Interviewer: The binder covers a stretch of beta sheet and a neighbouring loop on a stress-response A/B barrel domain-containing protein.

The target sequence is: MVKHIVMWKLKEEAEGKTKKENAEIIKNSLESLKNKISEIVEIEVGINWNDSDAAYDVVLYSVFNTREDLDSYQVNPHHVEAAGYIKKVVESRIVADYDK

The starting minibinder, 63 residues long, is: STLEEKVLNFFKVLQQIAKEKGDDEIYANVLPEDSNGVIEFRAFFSVDMSEEELEAYVKSLLQ

The two are predicted to dock like this:
């Protein structure tokens, strides 16, 4: 199985919304993909309300059967739509992909 | 540096997630990305690695 873990630091305000509002939009849109993209084995989004300077704001934990399924997920039109919004509201991003 | 701090914080979160999911170790392809670009590296560390050891490891990966 392949784990795809992403963390984002959000802009304080973007797209006419606050960081908290955008974090909820990201969570809802990503978790809704479970019903739209069959390659997703598991998907979970956490929002970090802790405002320490070291903290990222949003954490994605996702699981796929194969690296090919992860690649298919990333080009899926539903994912592309969600990723398009995230790009407008994100300051920085970090990804870890690993087999376990 | 700012990159070192971001990577260290990410690794601490990865340790927490791995521990909660019952994993002992993290072996990952890691891709930090910001407005200046993206870099890619491989990392291998245990969930039990101390913060001090992890910080030294992160410095070695980025140097």
């Amino acid at each position: 199985m392949v784990k795809h873990i992403v963390m984002w630091k959000l802009k304080e305000e973007a797209e006419g919304k606050t960081k908290k509002e955008n974090a909820e939009i990201i969570k809802n849109s990503l978790e809704s993909l479970k019903n739209k993209i069959s390659e997703i084995v598991e998907i979970e989004v956490g929002i970090n309300w802790n405002d320490s300077d070291a903290a990222y704001d949003v954490v994605l934990y996702s699981v796929f059967n194969t690296r090919e399924d992860l690649d298919s997920y990333q080009v899926n039109p539903h994912h592309v739509e969600a990723a398009g919004y995230i790009k407008k509201v994100v300051e920085s991003r970090i990804v870890a992909d690993y087999d376990k | 540096s700012t990159l070192e701090e971001k990577v260290l914080n990410f690794f601490k979160v990865l340790q927490q997630i791995a521990k909660e999911k019952g994993d002992d170790e993290i072996y990952a392809n890691v891709l930090p990305e910001d407005s200046n670009g993206v870099i890619e590296f491989r990392a291998f560390f245990s969930v039990d690695m101390s913060e001090e050891e992890l910080e030294a490891y992160v410095k070695s990966l980025l140097q």

How do they meet?

Designer: All structures and binding effects here are computed, with nothing measured experimentally. The binder's first strand pairs with the target's backbone at Arg93, Val95 and Asp97, while its first helix lies over the target's Ile5, Met7 and Tyr61. Each design alters the best one so far, which we call the template.

Interviewer: Would you expect tryptophan in place of Lys21, with glutamate in place of Asp23, to loosen the binder's hold?

Designer: Yes, the predicted hold loosens greatly. In the template, Lys21 forms salt bridges with the target's Glu42 and Glu44, and Asp23 forms one with its Lys3. This design cannot be placed reliably on the target, so its contacts are unknown, and neither change can be blamed alone.

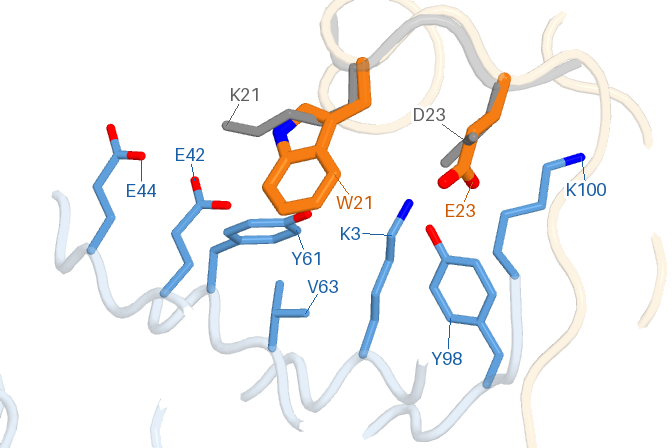
Tryptophan in place of Lys21 and glutamate in place of Asp23, overlaid on the template's pose, with old side chains gray, new ones orange and target residues, including Lys3, Glu42 and Glu44, blue. These views use one predicted model apiece and draw its polar contacts as dashes; the text follows the consensus of the predictions, so the two can differ.

Interviewer: Valine in place of both Lys6 and Phe10: good idea or bad?

Designer: Bad idea; predicted binding drops sharply, leaving no trustworthy pose. The template's Lys6 touches the target's Tyr56 and Ser92, while Phe10 nestles among its Ile5, Met7, Ile94, Val95 and Ala96. Valine may be too small to fill that hydrophobic patch, though either change could contribute.

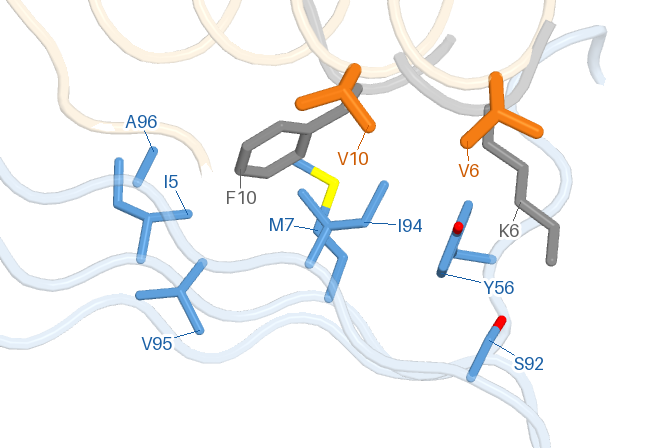
Valine in place of Lys6 and Phe10, near the target's Ile5, Met7, Tyr56 and Ile94.

Interviewer: Is leucine in place of Asp23 a downgrade from the template?

Designer: Yes, a large predicted downgrade, with no dependable binding arrangement. This loop aspartate pairs with the target's Lys3 and rests against its Lys100. Leucine has no charge to offer those lysines, which probably explains the loss.

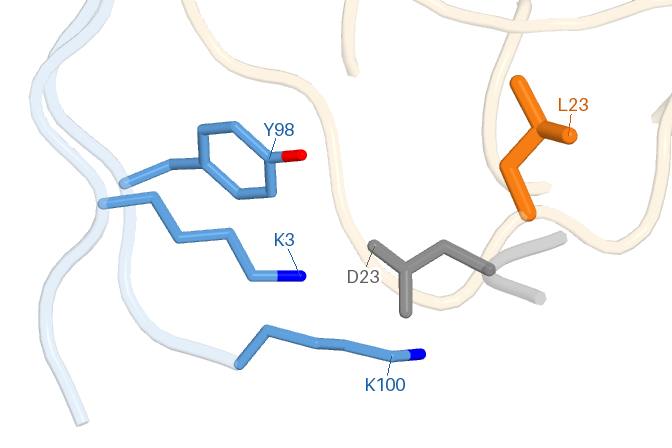
Leucine in place of Asp23, overlaid on the template's pose beside the target's Lys3, Tyr98 and Lys100.

Interviewer: Should I prioritize tyrosine in place of Lys6, with phenylalanine in place of Leu14?

Designer: No, expected binding falls steeply, and the pose is uncertain. Both positions are on the first helix, where Leu14 fits against the target's Ile5 and Ala96. Aromatic rings might crowd the interface, but their separate effects are unknown.

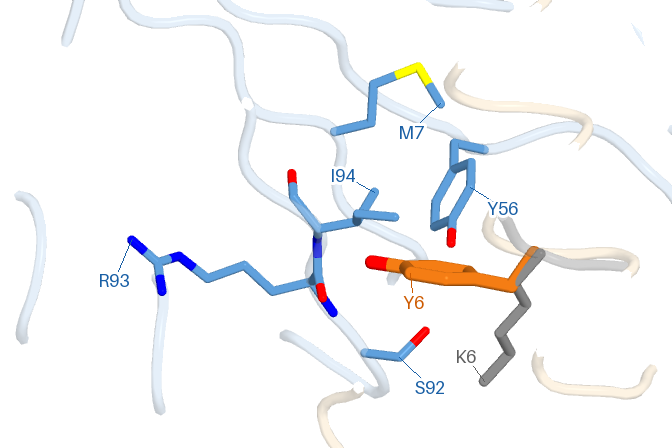
Tyrosine in place of Lys6, overlaid on the template's pose near the target's Tyr56 and Ser92.

Interviewer: Does phenylalanine in place of Lys21, with methionine in place of Leu31, improve binding?

Designer: No, it is a major predicted regression. Phenylalanine cannot keep Lys21's salt bridges, whereas methionine could in principle keep Leu31's backbone hydrogen bond to the target's Val95. Without a credible pose, the cause stays open.

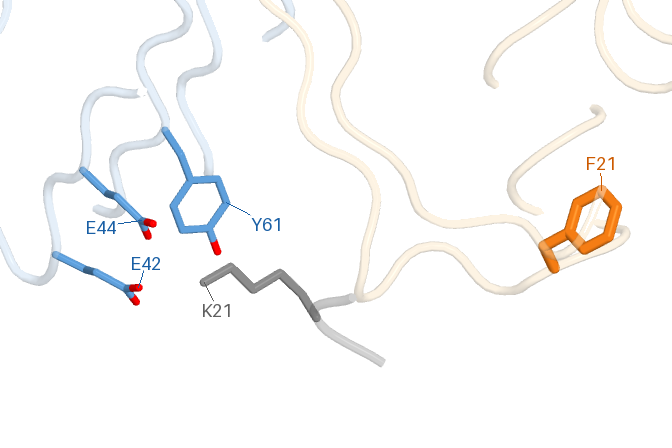
Phenylalanine in place of Lys21, overlaid on the template's pose by the target's Glu42, Glu44 and Tyr61.

Interviewer: Would lysine in place of Leu31 loosen the hold?

Designer: No, the modelled hold tightens greatly, and this becomes the template. The strand keeps its backbone bond to the target's Val95. Elsewhere, the binder's Asn9, Val13 and Asp34 gain contacts with the target's Ala55, Tyr56 and Ser92, respectively, while its Lys6, Asn9 and Val13 lose those with the target's Tyr56, Ala54 backbone and Met7. Lysine may suit the target's nearby Asp97, but no salt bridge appears, so the local contacts don't explain the gain.

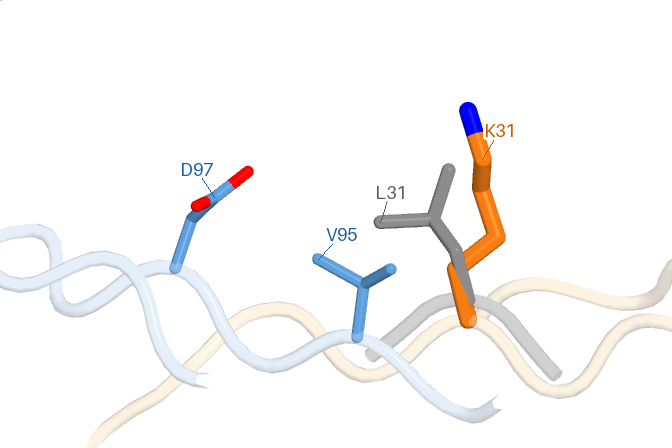
Lysine in place of Leu31, beside the target's Val95 and Asp97.

Interviewer: Aspartate in place of Tyr27 and leucine in place of Pro32: good idea or bad?

Designer: Good idea; predicted affinity rises, and both carry forward. Position 27 only grazes the target's Tyr98 before and after, and position 32 stays against its Ile94. The binder's Asp24 gains a salt bridge to the target's Lys100. Leucine generally suits a strand better than proline, but either change could be responsible.

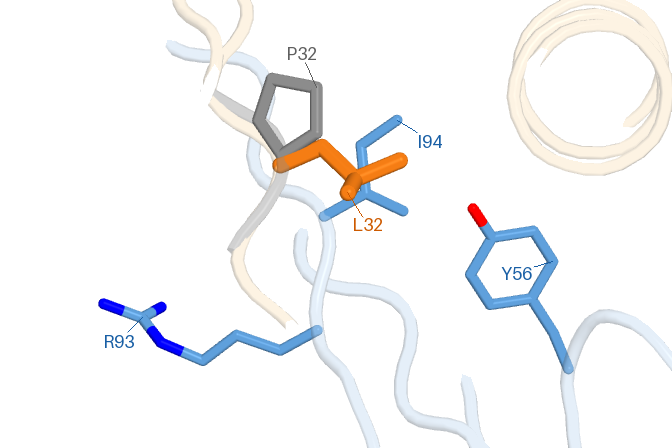
Leucine in place of Pro32, with the target's Tyr56, Arg93 and Ile94.

Interviewer: Should methionine in place of Lys6, with glutamate in place of Lys31, count as a downgrade?

Designer: No, it is predicted to be a lateral move, so the template stays. Where Lys6 only brushes the target's Ser92, methionine lies against its Met7, Ser92, Arg93 and Ile94. Glutamate keeps the backbone bond and adds a salt bridge to the target's Arg93. Extra contacts need not make a better design.

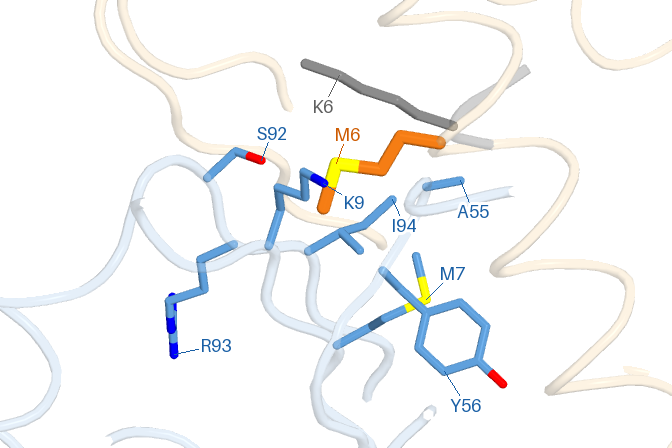
Methionine in place of Lys6, near the target's Met7, Ser92, Arg93 and Ile94.

Interviewer: Does leucine in place of Ile39 deserve priority?

Designer: Not particularly; computed binding is about the same. Neither side chain makes lasting contact with the target from this spot on the second strand, which probably explains it.

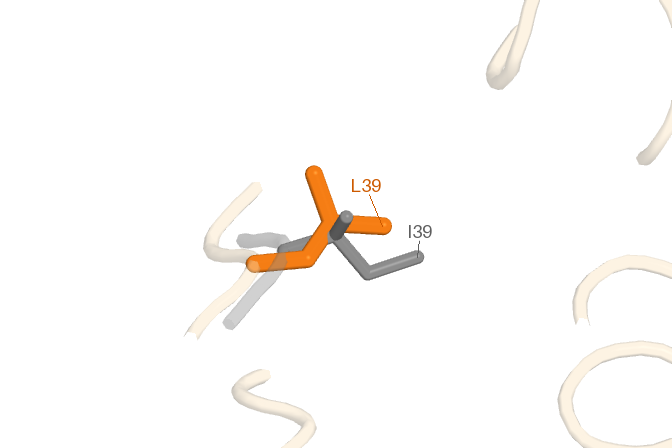
Leucine in place of Ile39, with no target residue close enough to draw.

Interviewer: Is glutamine in place of Ile17, with aspartate in place of Asn29, an improvement?

Designer: No, predicted binding is neither better nor worse. On the helix, glutamine still meets the target's Tyr61 but loses its Ile5. On the strand, aspartate keeps the backbone bond to the target's Asp97 and adds a salt bridge to its Arg67. These effects may cancel, or both may be small.

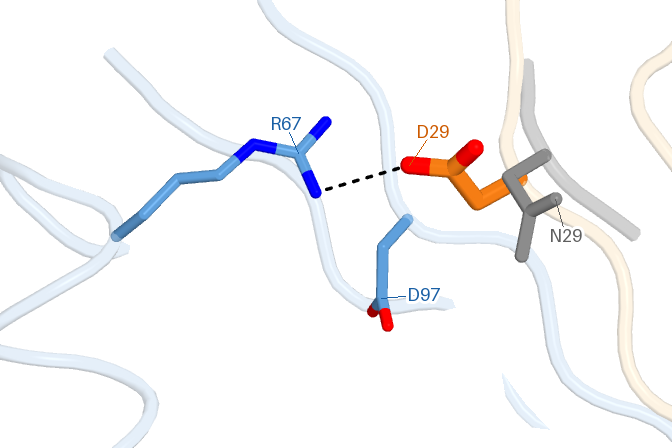
Aspartate in place of Asn29, with the target's Arg67 and Asp97.

Interviewer: Would you expect tyrosine in place of Asp34 to weaken the hold?

Designer: Yes, the modelled hold weakens. Aspartate sits against the target's Ser92, which tyrosine hardly reaches, and the binder's Val13 loses contact with the target's Val59. The bulky ring may fit poorly at this end of the strand.

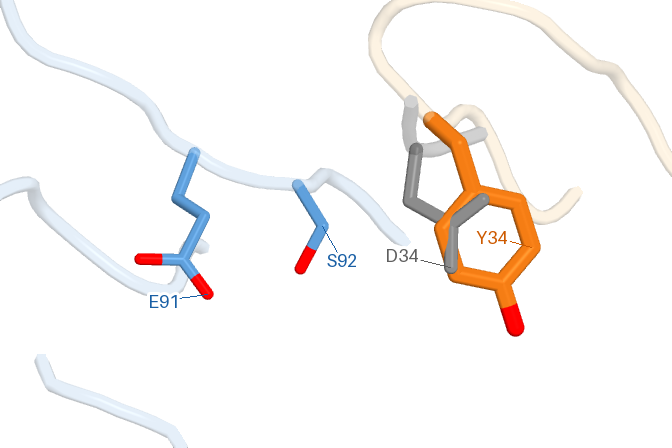
Tyrosine in place of Asp34, beside the target's Glu91 and Ser92.

Interviewer: What about histidine in place of Ala28, good idea or bad?

Designer: Bad idea; predicted binding drops a long way. This strand alanine touches the target's Tyr98, and histidine reaches its Ala96 too. However, the binder's Phe10 and Val13 lose the target's Ile5 and Val59, respectively, suggesting that the larger side chain wedges the helix away from the sheet.

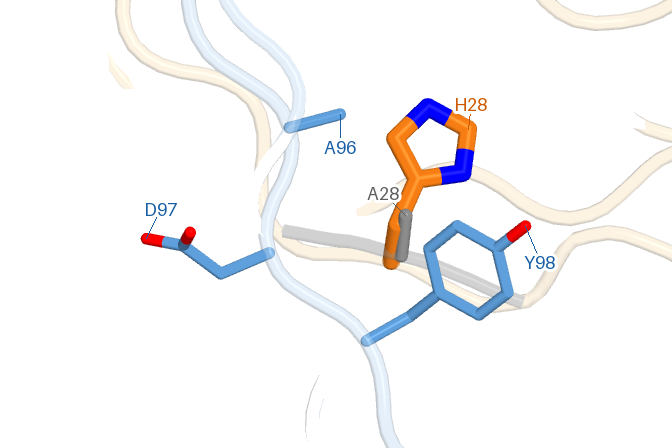
Histidine in place of Ala28, with the target's Ala96, Asp97 and Tyr98.

Interviewer: Is valine in place of Asn29 a step down?

Designer: No, essentially a sideways step in predicted binding. Both residues hydrogen-bond to the target's Asp97 through the backbone, which is probably why the side chain can vary.

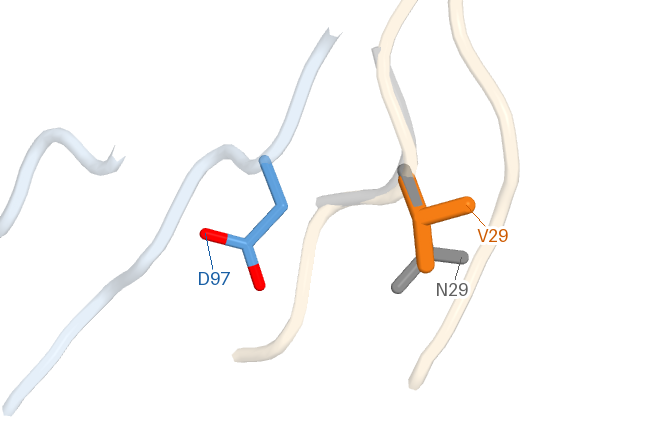
Valine in place of Asn29, opposite the target's Asp97.

Interviewer: Should I prioritize histidine in place of Ala28 when it comes with glutamine in place of Glu33?

Designer: No, expected binding falls far below the template's. Histidine again meets the target's Ala96 and Tyr98. Glutamine keeps the backbone bond to the target's Arg93 but trades the salt bridge for a hydrogen bond. Histidine alone already does great harm, so glutamine's effect is unclear.

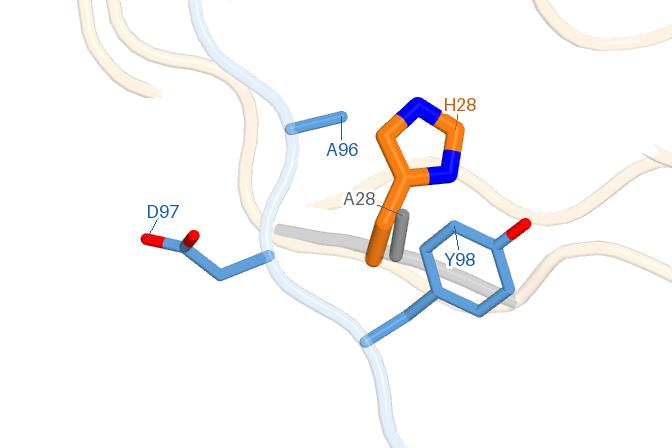
Histidine in place of Ala28 in the paired design, near the target's Ala96, Asp97 and Tyr98.

Interviewer: Does tyrosine in place of Phe10 improve binding?

Designer: No, computed binding holds steady, and the template stays. The ring retains most of its packing, while contact with the target's Ile5 becomes a hydrogen bond to that backbone, joined by one to the backbone of its Ala96. Those bonds may just repay the cost of burying a hydroxyl.

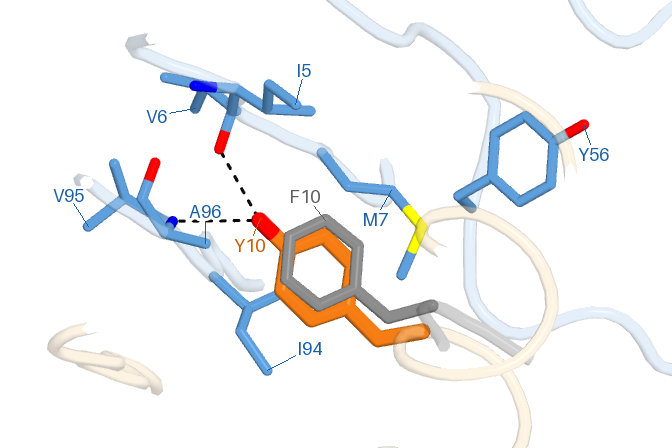
Tyrosine in place of Phe10, among the target's Ile5, Met7, Ile94 and Ala96.

Interviewer: Would arginine in place of Lys6, with valine in place of Lys21, loosen the hold?

Designer: No, the predicted hold tightens, and both changes are kept. Arginine only skims the target's Ala54, Tyr56 and Ser92. Valine stays against the target's Tyr61 and gives up the salt bridges to its Glu42 and Glu44, so those seem dispensable. The binder's Ser1 gains contacts with the target's Asp53 and Ala54, while its Val13 loses the target's Val59. Neither change can take sole credit.

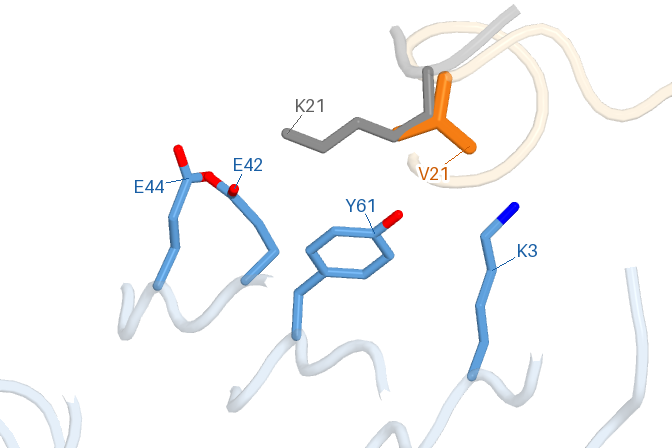
Valine in place of Lys21, with the target's Lys3, Glu42, Glu44 and Tyr61.

Interviewer: Which design is best overall?

Designer: That last one, predicted to bind far better than the start. It carries Arg6, Val21, Asp27, Lys31 and Leu32.

Its sequence is: STLEERVLNFFKVLQQIAKEVGDDEIDANVKLEDSNGVIEFRAFFSVDMSEEELEAYVKSLLQ

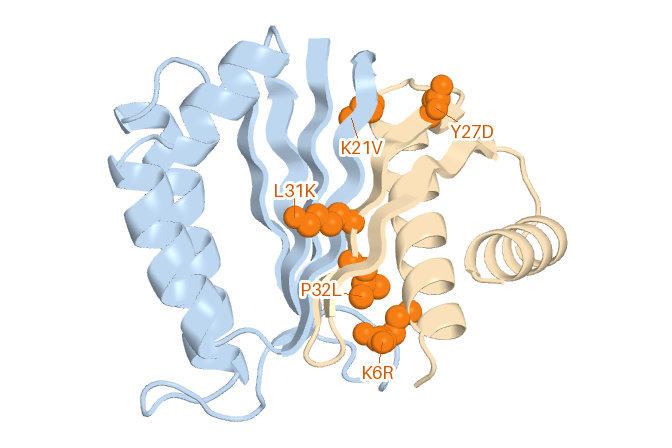
The whole final complex, with the target pale blue, the binder pale orange and side chains that differ from the start as orange spheres.

Interviewer: So what does this target want from a binder?

Designer: The predictions favor a strand that pairs with the target's backbone through binder positions 29, 31 and 33. Position 29 is tolerant, while lysine far outperforms leucine at 31, where glutamate also serves alongside Met6. On the helix, they favor phenylalanine or tyrosine at 10, with Val13, Leu14 and Ile17 covering the hydrophobic patch. In the loop, they favor aspartate at 23, facing the target's lysines.

They also favor keeping binder position 28 small, and avoiding leucine at 23 and tyrosine at 34. Aromatic rings at 6, 14 or 21 and valine at 10 deserve caution, though each fares badly only in designs that also carry a second change.